The target is a carrier domain-containing protein.

Target sequence: MDARFTELLTPFLKFLGEQEITPDTSLRELGLDSMQAIELLFAIEDAFGVTLPDDDMNDDTFATAGSLWTVVRAALDARYAADEAQVTAA

Starting binder sequence: SLEARVERIATEIMRSSAPKIRKIFLMFDPPRLAGFSEGEIDAELDKFMPEVRRRLEAKIEKKLNN

This is the structural model for those sequences.
């Protein structure tokens, strides 16, 4: 799991303490609420330069750090693939 | 000005992200919202959205001051 993502996620988990974030880390159990989840969404989209699809805003996505990263990674991979297709003549 | 730029960026983000904000709001508050009509949910969201905007503006301002 990308270190940039775990560093970004850390301040949004009020009850994280000294725990390391792993793919199985539960976001809600560590204090993620609606306001912080929205701020996290904004932080992710800004930091990674992606737009997460509306359909990914669901309980499965926000269950753990790993499930959220999977959605972010998919958006990054799609963005990179599109950029490669358009920038080949640069 | 910085304040004008922050407001424009925040307005666009709020407009484009509104469907996602609504979904996240409903996702994290289901016990309180259980049994609410669409109109009652809209009223609760209307109370929530100004705070989302205030926090977004603060974040944008902090970033632009770097």
């Amino acid at each position: 799991m990308d270190a940039r993502f775990t560093e970004l996620l850390t301040p949004f988990l009020k009850f994280l303490g000294e725990q390391e974030i792993t793919p199985d880390t539960s976001l809600r159990e560590l204090g993620l609420d609606s306001m912080q989840a929205i701020e996290l969404l904004f932080a992710i989209e800004d930091a990674f330069g992606v737009t997460l699809p509306d359909d990914d805003m669901n309980d499965d996505t926000f269950a753990t750090a790993g499930s959220l990263w999977t959605v972010v990674r998919a958006a990054l991979d799609a963005r990179y693939a599109a950029d490669e297709a358009q920038v080949t003549a640069a | 000005s910085l304040e004008a730029r922050v407001e424009r960026i925040a307005t666009e983000i709020m407009r484009s992200s509104a469907p996602k904000i609504r979904k996240i709001f409903l996702m994290f508050d289901p016990p309180r919202l259980a049994g609410f009509s669409e109109g009652e949910i809209d009223a609760e969201l209307d109370k929530f959205m100004p705070e989302v905007r205030r926090r977004l503006e603060a974040k944008i301002e902090k970033k632009l001051n770097n």

All structures and outcomes here are computed predictions, and none has been measured.

## Step 1: K20N, M27Y, F28L

Does the variant with K20N, M27Y and F28L hold the target more tightly? Seemingly not; its predicted grip loosens. In the binder's first helix, Asn20 keeps Lys20's hydrogen bond to the backbone of target Leu52 but loses the salt bridge to target Glu45. Tyr27 gives up target Arg28, Met57 and Phe62, while Leu28 reaches only Ser34 and Phe62 of the broad target patch that Phe28 covers. Any of these losses could matter, and the starting design stays.

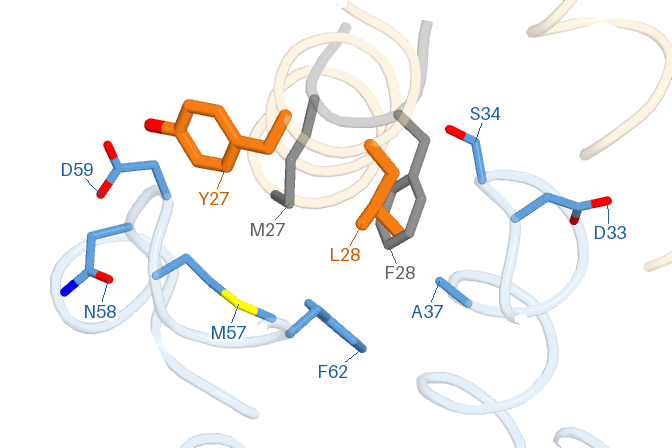
F28L and M27Y near target Ser34, Asn58, Asp59 and Phe62, with old side chains gray, new ones orange and target residues blue. Here and below, any dashes link polar atoms that lie close in one sampled model; the text counts only contacts that most of the models share.

## Step 2: M49R

What does M49R do to complex formation? It is predicted to be strongly disfavoured. Met49, in the binder's second helix, has no stable contact with the target, yet the arginine variant cannot be placed reliably. The contacts do not explain this, and the variant is dropped.

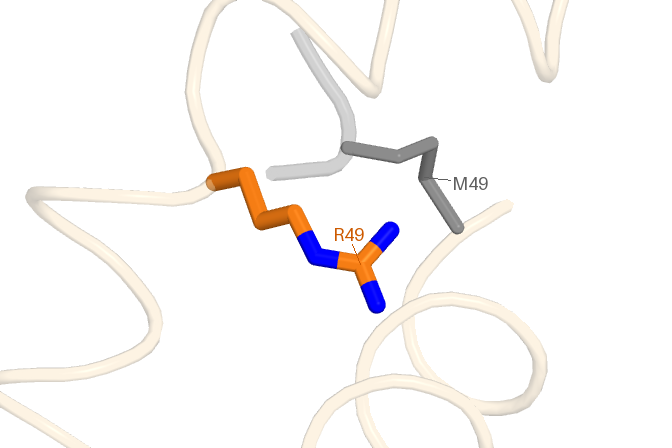
M49R laid onto the earlier design's pose, with no target residue near enough to draw.

## Step 3: L56D

Is the binder improved by L56D? It appears not; predicted binding worsens sharply. Leu56 in the second helix rests against target Phe42, and with aspartate there, no convincing complex emerges. A short, charged side chain is probably a poor partner for that aromatic ring, since burying a carboxylate strips it of water. Leucine stays.

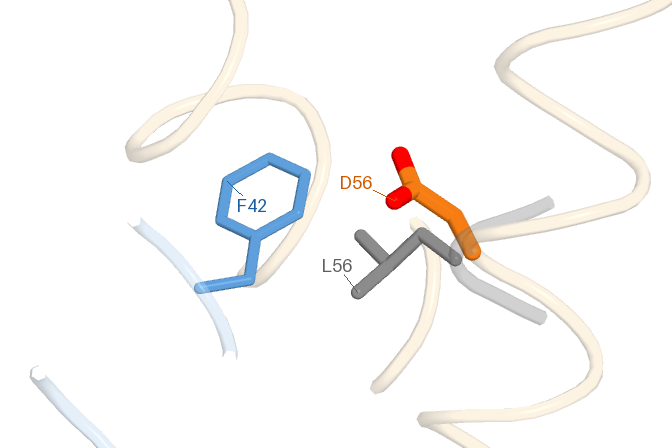
L56D laid onto the earlier design's pose, beside target Phe42.

## Step 4: K20M, F28L, V52K

Do K20M, F28L and V52K tighten the binder's hold? Seemingly not; the modelled grip is far looser, with no dependable binding position. Methionine cannot form Lys20's salt bridge to target Glu45, and leucine offers less surface than Phe28. Lys52 brings a charge to where valine meets the target's nonpolar Met35, Ile38 and Phe42. Each is a plausible cause, and none is kept.

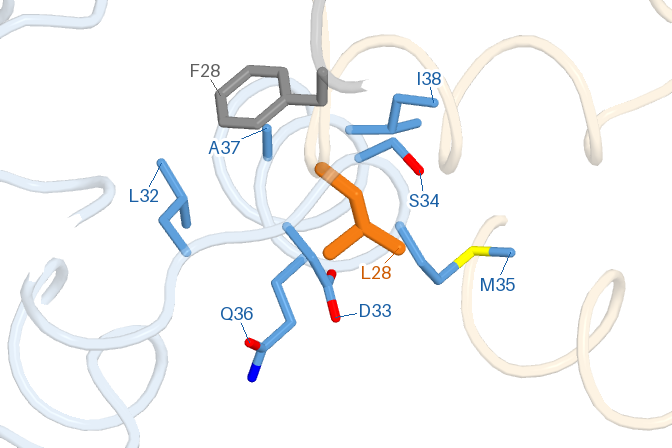
F28L laid onto the earlier design's pose, by the target stretch from Leu32 to Ile38.

## Step 5: L56Y

How does L56Y affect complex formation? It is predicted to leave it about the same. Like leucine, binder Tyr56 lies against target Phe42; binder Met14 and Ser17 also come to pack against that ring, while Val52 loses it. The position seems to tolerate another large, mostly nonpolar side chain, but with no gain, Leu56 remains.

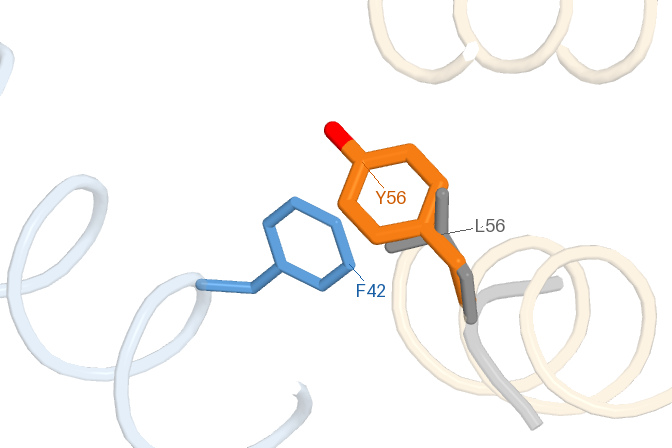
L56Y beside target Phe42.

## Step 6: K20Y, I21M, R55W

Do K20Y, I21M and R55W make a better binder? It appears not; predicted binding is far worse, and the arrangement of the complex is uncertain. The aromatic replacements cannot supply the salt bridges from binder Lys20 to target Glu45 and from binder Arg55 to target Glu39. Met21 may also disturb isoleucine's fit against target Ile38 and Phe42. The effects cannot be separated, and all are discarded.

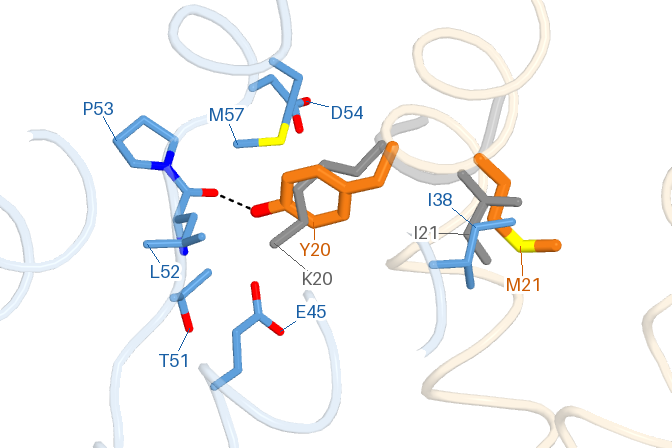
K20Y and I21M with target Ile38, Glu45, Leu52, Asp54 and Met57.

## Step 7: E7K, P19I, M49R

Does the variant with E7K, P19I and M49R hold on more tightly? Seemingly yes; its predicted grip improves, making it the best design so far. Pro19 in the first helix only grazes target Asp54, whereas Ile19 packs against it, and removing proline may steady the helix. Binder positions 7 and 49 make no lasting contact before or after, though added positive charge could suit this acidic target. No single mutation can take the credit. All three carry forward, including M49R, which fares so badly alone.

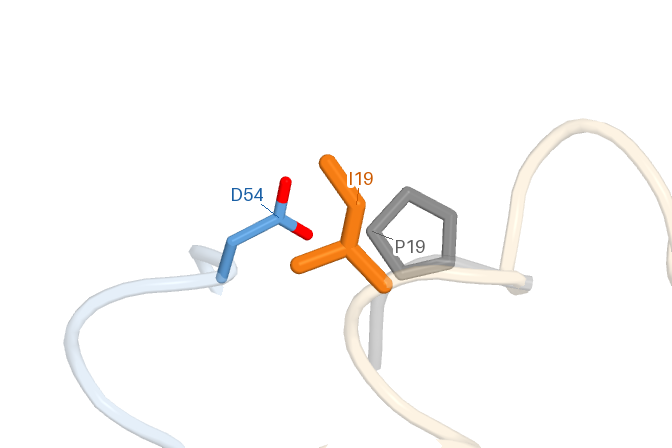
P19I beside target Asp54.

## Step 8: V6I, I19D, R55K

What do V6I, I19D and R55K do to complex formation? It is predicted to be essentially unaffected. Binder position 6 remains out of contact, and Asp19 puts a negative charge near target Asp54. Lys55 still touches target Met35 and Glu39 but lacks arginine's salt bridge. A new bridge from binder Lys59 to target Asp46 may offset these apparent costs. The step 7 design stays.

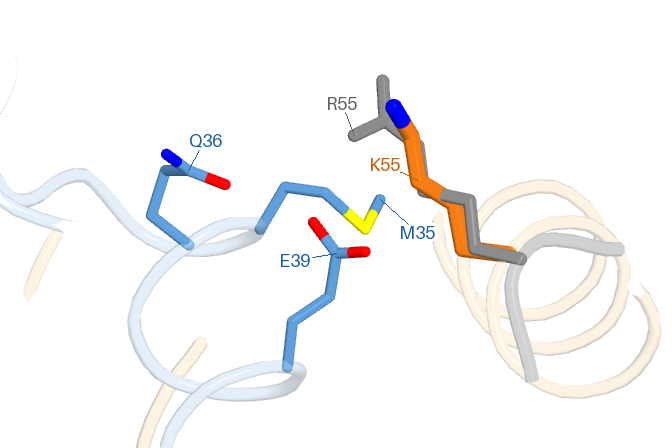
R55K with target Met35, Gln36 and Glu39.

## Step 9: F36K

Is the binder improved by F36K? It appears not; predicted binding hardly changes. Position 36 lies in a binder loop, where neither phenylalanine nor lysine steadily touches the target, which may be why such different chemistry is tolerated. The mutation is not adopted.

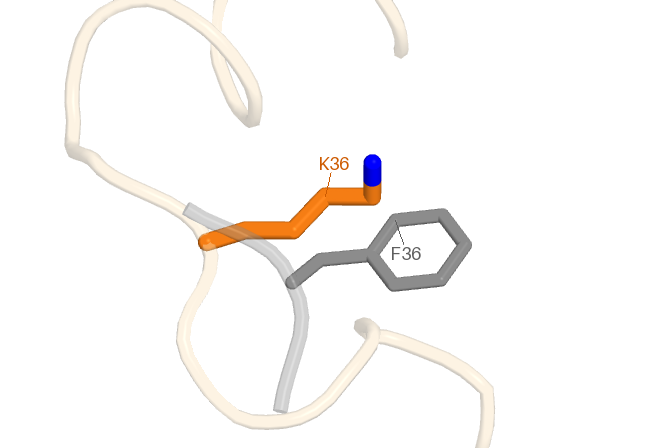
F36K, with no target residue close enough to show.

## Step 10: K20H

Does the K20H variant grip the target more tightly? Seemingly not; its predicted hold is much weaker. Binder Lys20 lies along target Leu41, Asp54 and Met57, pairs with Glu45 and hydrogen-bonds to the Leu52 backbone. His20 instead meets target Ser34, suggesting a shifted binder, and binder Lys23 loses its salt bridge to target Asp55. Shorter and mostly uncharged, histidine probably cannot do lysine's job, so Lys20 stays.

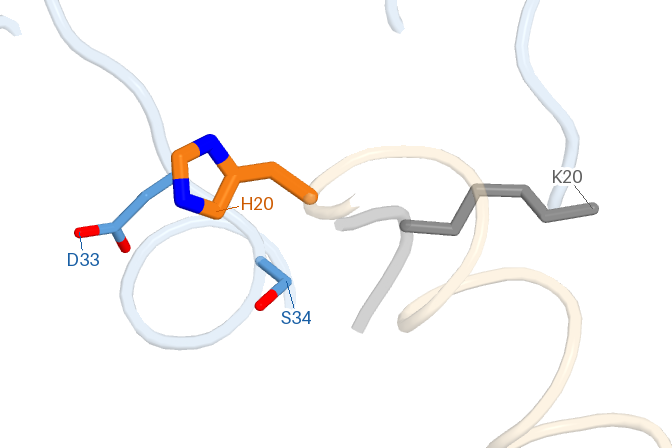
K20H near target Asp33 and Ser34, with the old binder laid onto the new pose.

## Step 11: L56V

How does complex formation respond to L56V? It is predicted to be heavily disfavoured. Binder Val56 still touches target Phe42, binder Ser17 joins it there, and binder Lys23 gains a salt bridge to target Asp54, so the contacts do not account for the drop. Valine's shorter reach and lower helix propensity are possible reasons. Leucine is retained.

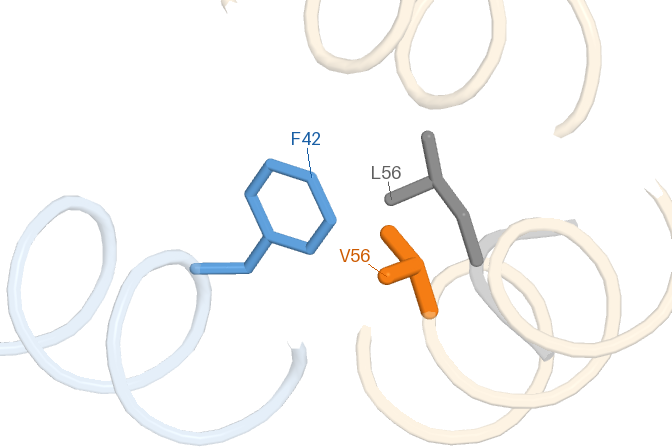
L56V next to target Phe42.

## Step 12: S17V, M27E, K63Y

Do S17V, M27E and K63Y improve the binder? It appears not; predicted binding falls steeply. Val17 sits more fully against target Phe42 than serine does. However, Glu27 only brushes the area methionine covers and loses target Phe62, perhaps because its charge is unwelcome near target Asp59. Tyr63 forfeits lysine's salt bridge to target Asp46, and binder Ile13, Phe48 and Val52 lose some packing too. The whole set is dropped.

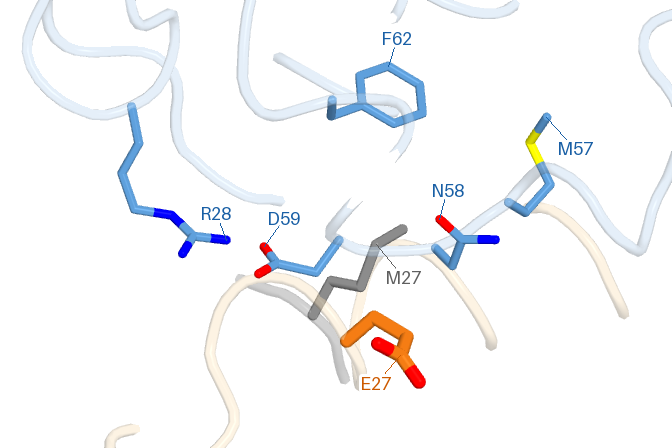
M27E with target Arg28, Met57, Asn58, Asp59 and Phe62.

## Step 13: P30A

Does P30A give a tighter hold? Seemingly yes; the modelled grip strengthens. Neither proline nor alanine at this first-helix position has a stable target contact, and binder Met27 even loses touch with target Met57, so the contacts offer no explanation. Alanine may let the helix settle more comfortably near binder Phe28. P30A joins the best design so far.

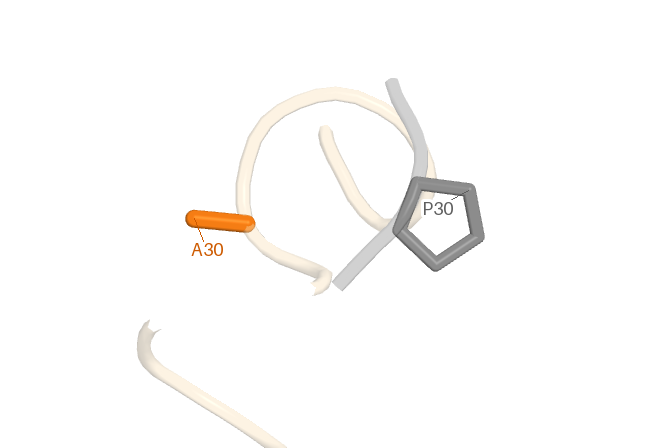
P30A with the old binder laid onto the new pose and no target residue within drawing range.

## Step 14: I19V, K23L, M27L

What happens to complex formation with I19V, K23L and M27L? It is predicted to be greatly disfavoured, and no trustworthy placement is found. Leucine cannot reproduce binder Lys23's salt bridge to target Asp55 or its hydrogen bond to the Asp54 backbone. Val19 shortens the side chain facing target Asp54, and branched Leu27 may fit target Asn58, Asp59 and Phe62 less well than flexible methionine. The cause is unresolved, and none is kept.

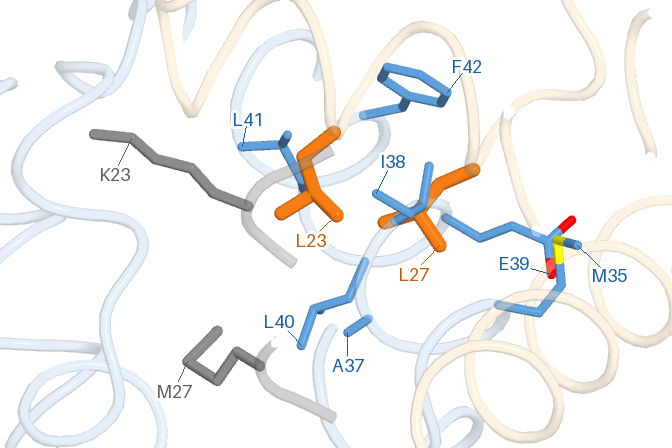
M27L and K23L laid onto the earlier design's pose, with target residues including Met35, Ile38, Leu41 and Phe42.

## Step 15: F48L, E51Y, L56M

Is the binder better with F48L, E51Y and L56M? It appears not; computed binding is much worse. In the second helix, Phe48 covers target Ser34, Met35 and Ile38, whereas Leu48 scarcely reaches the latter two. Tyr51 maintains contact with target Met35, as Met56 does with target Phe42. Losing the Phe48 ring is a likely cost, though it is not tested alone. Extra packing from the first helix does not rescue the variant, which is set aside.

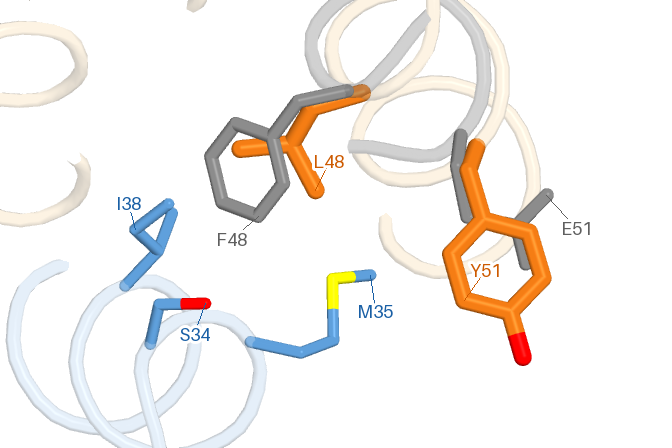
F48L and E51Y with target Ser34, Met35 and Ile38.

## Step 16: D29N

Does the D29N variant hold the target more firmly? Seemingly yes; its predicted grip tightens. Asp29 in the first helix only skims target Ser34, but Asn29 hydrogen-bonds to it, and binder Met27 regains target Met57. The amide can both donate and accept hydrogen bonds, and shedding a negative charge may also help against an acidic target. This becomes the best design so far.

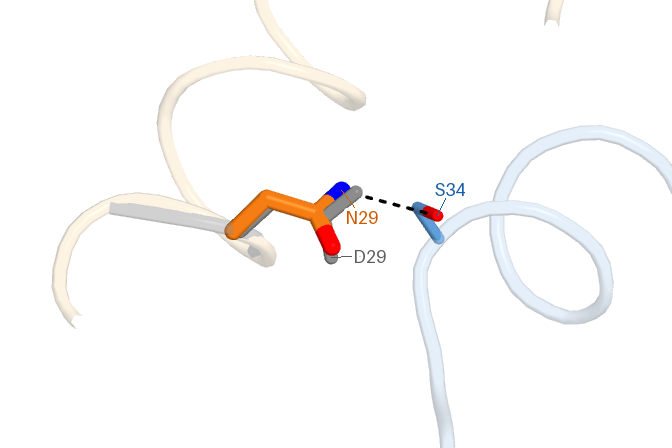
D29N beside target Ser34.

## Step 17: K20H

What does K20H do to complex formation now that the binder carries Ala30 and Asn29? It is again predicted to be strongly disfavoured, this time without any reliable bound arrangement. The intervening mutations apparently do not lessen the need for Lys20's links to target Glu45 and the Leu52 backbone. Lysine stays.

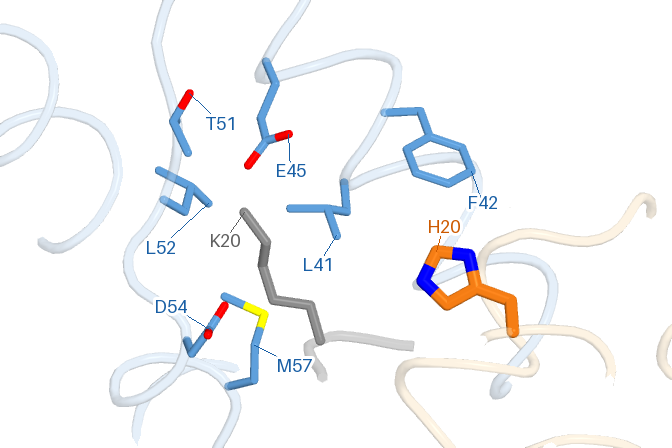
K20H laid onto the earlier design's pose, near target Leu41, Glu45, Leu52, Asp54 and Met57.

## Step 18: I24F, L56T, K59V

Is the binder improved by I24F, L56T and K59V? It appears not; predicted binding worsens greatly, and the binder's position is unclear. Binder Ile24 nestles among target Ser34, Ile38, Met57 and Phe62, where phenylalanine may be too bulky. Thr56 offers target Phe42 a smaller, more polar partner, while Val59 replaces a lysine that merely grazes target Ala43. Their separate effects are unknown, and none carries forward.

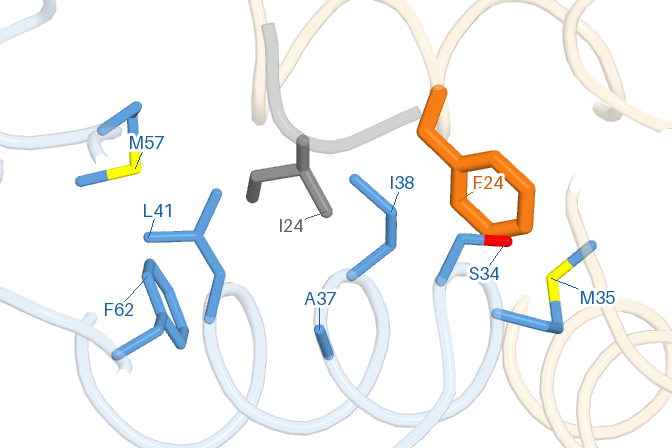
I24F laid onto the earlier design's pose, among target residues including Ser34, Ile38, Met57 and Phe62.

## The resulting design

Which design comes out best? It is the one from step 16, which carries E7K, P19I, D29N, P30A and M49R and is predicted to bind far better than the start, with a confidently modelled interface.

Final binder sequence: SLEARVKRIATEIMRSSAIKIRKIFLMFNAPRLAGFSEGEIDAELDKFRPEVRRRLEAKIEKKLNN

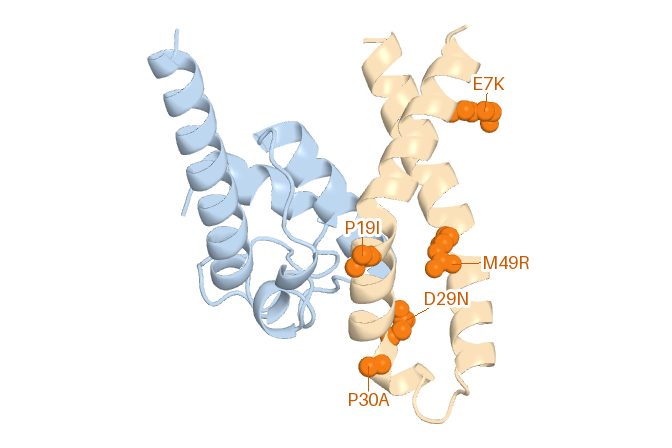
The final complex, with the target pale blue, the binder pale orange and the side chains that differ from the start as orange spheres.

## What the target wants

What do the predictions favour in a binder? They favour a nonpolar core bordered by positive charges. In the binder's first helix, Ile21 and Ile24 meet target Ile38, while Ile24, flexible Met27 and aromatic Phe28 gather around target Phe62. In the second, aromatic Phe48 and compact Val52 cover target Met35 and Ile38. Support for these particular side chains comes from contacts and combined mutations. Binder Ile13, Val52 and Leu56 surround target Phe42, and single mutations suggest that position 56 needs a sizeable, mostly nonpolar residue such as leucine or tyrosine.

Among the charges, the clearest preference is for lysine at binder position 20, reaching target Glu45 and the Leu52 backbone. Binder Lys23, Arg55 and Lys63 pair with target Asp55, Glu39 and Asp46 respectively, although one variant loses the Arg55 bridge at no net predicted cost. The predicted gains leave all these residues in place: they come with a neutral hydrogen-bonding asparagine at 29, alanine for proline at 30, and the combination of Lys7, Ile19 and Arg49.

The predictions argue against histidine at binder position 20 and aspartate or valine at 56. More tentatively, they discourage shrinking the rings at 28 and 48, enlarging Ile24, removing the charge of Lys23, or putting charged side chains into the packing positions 27 and 52.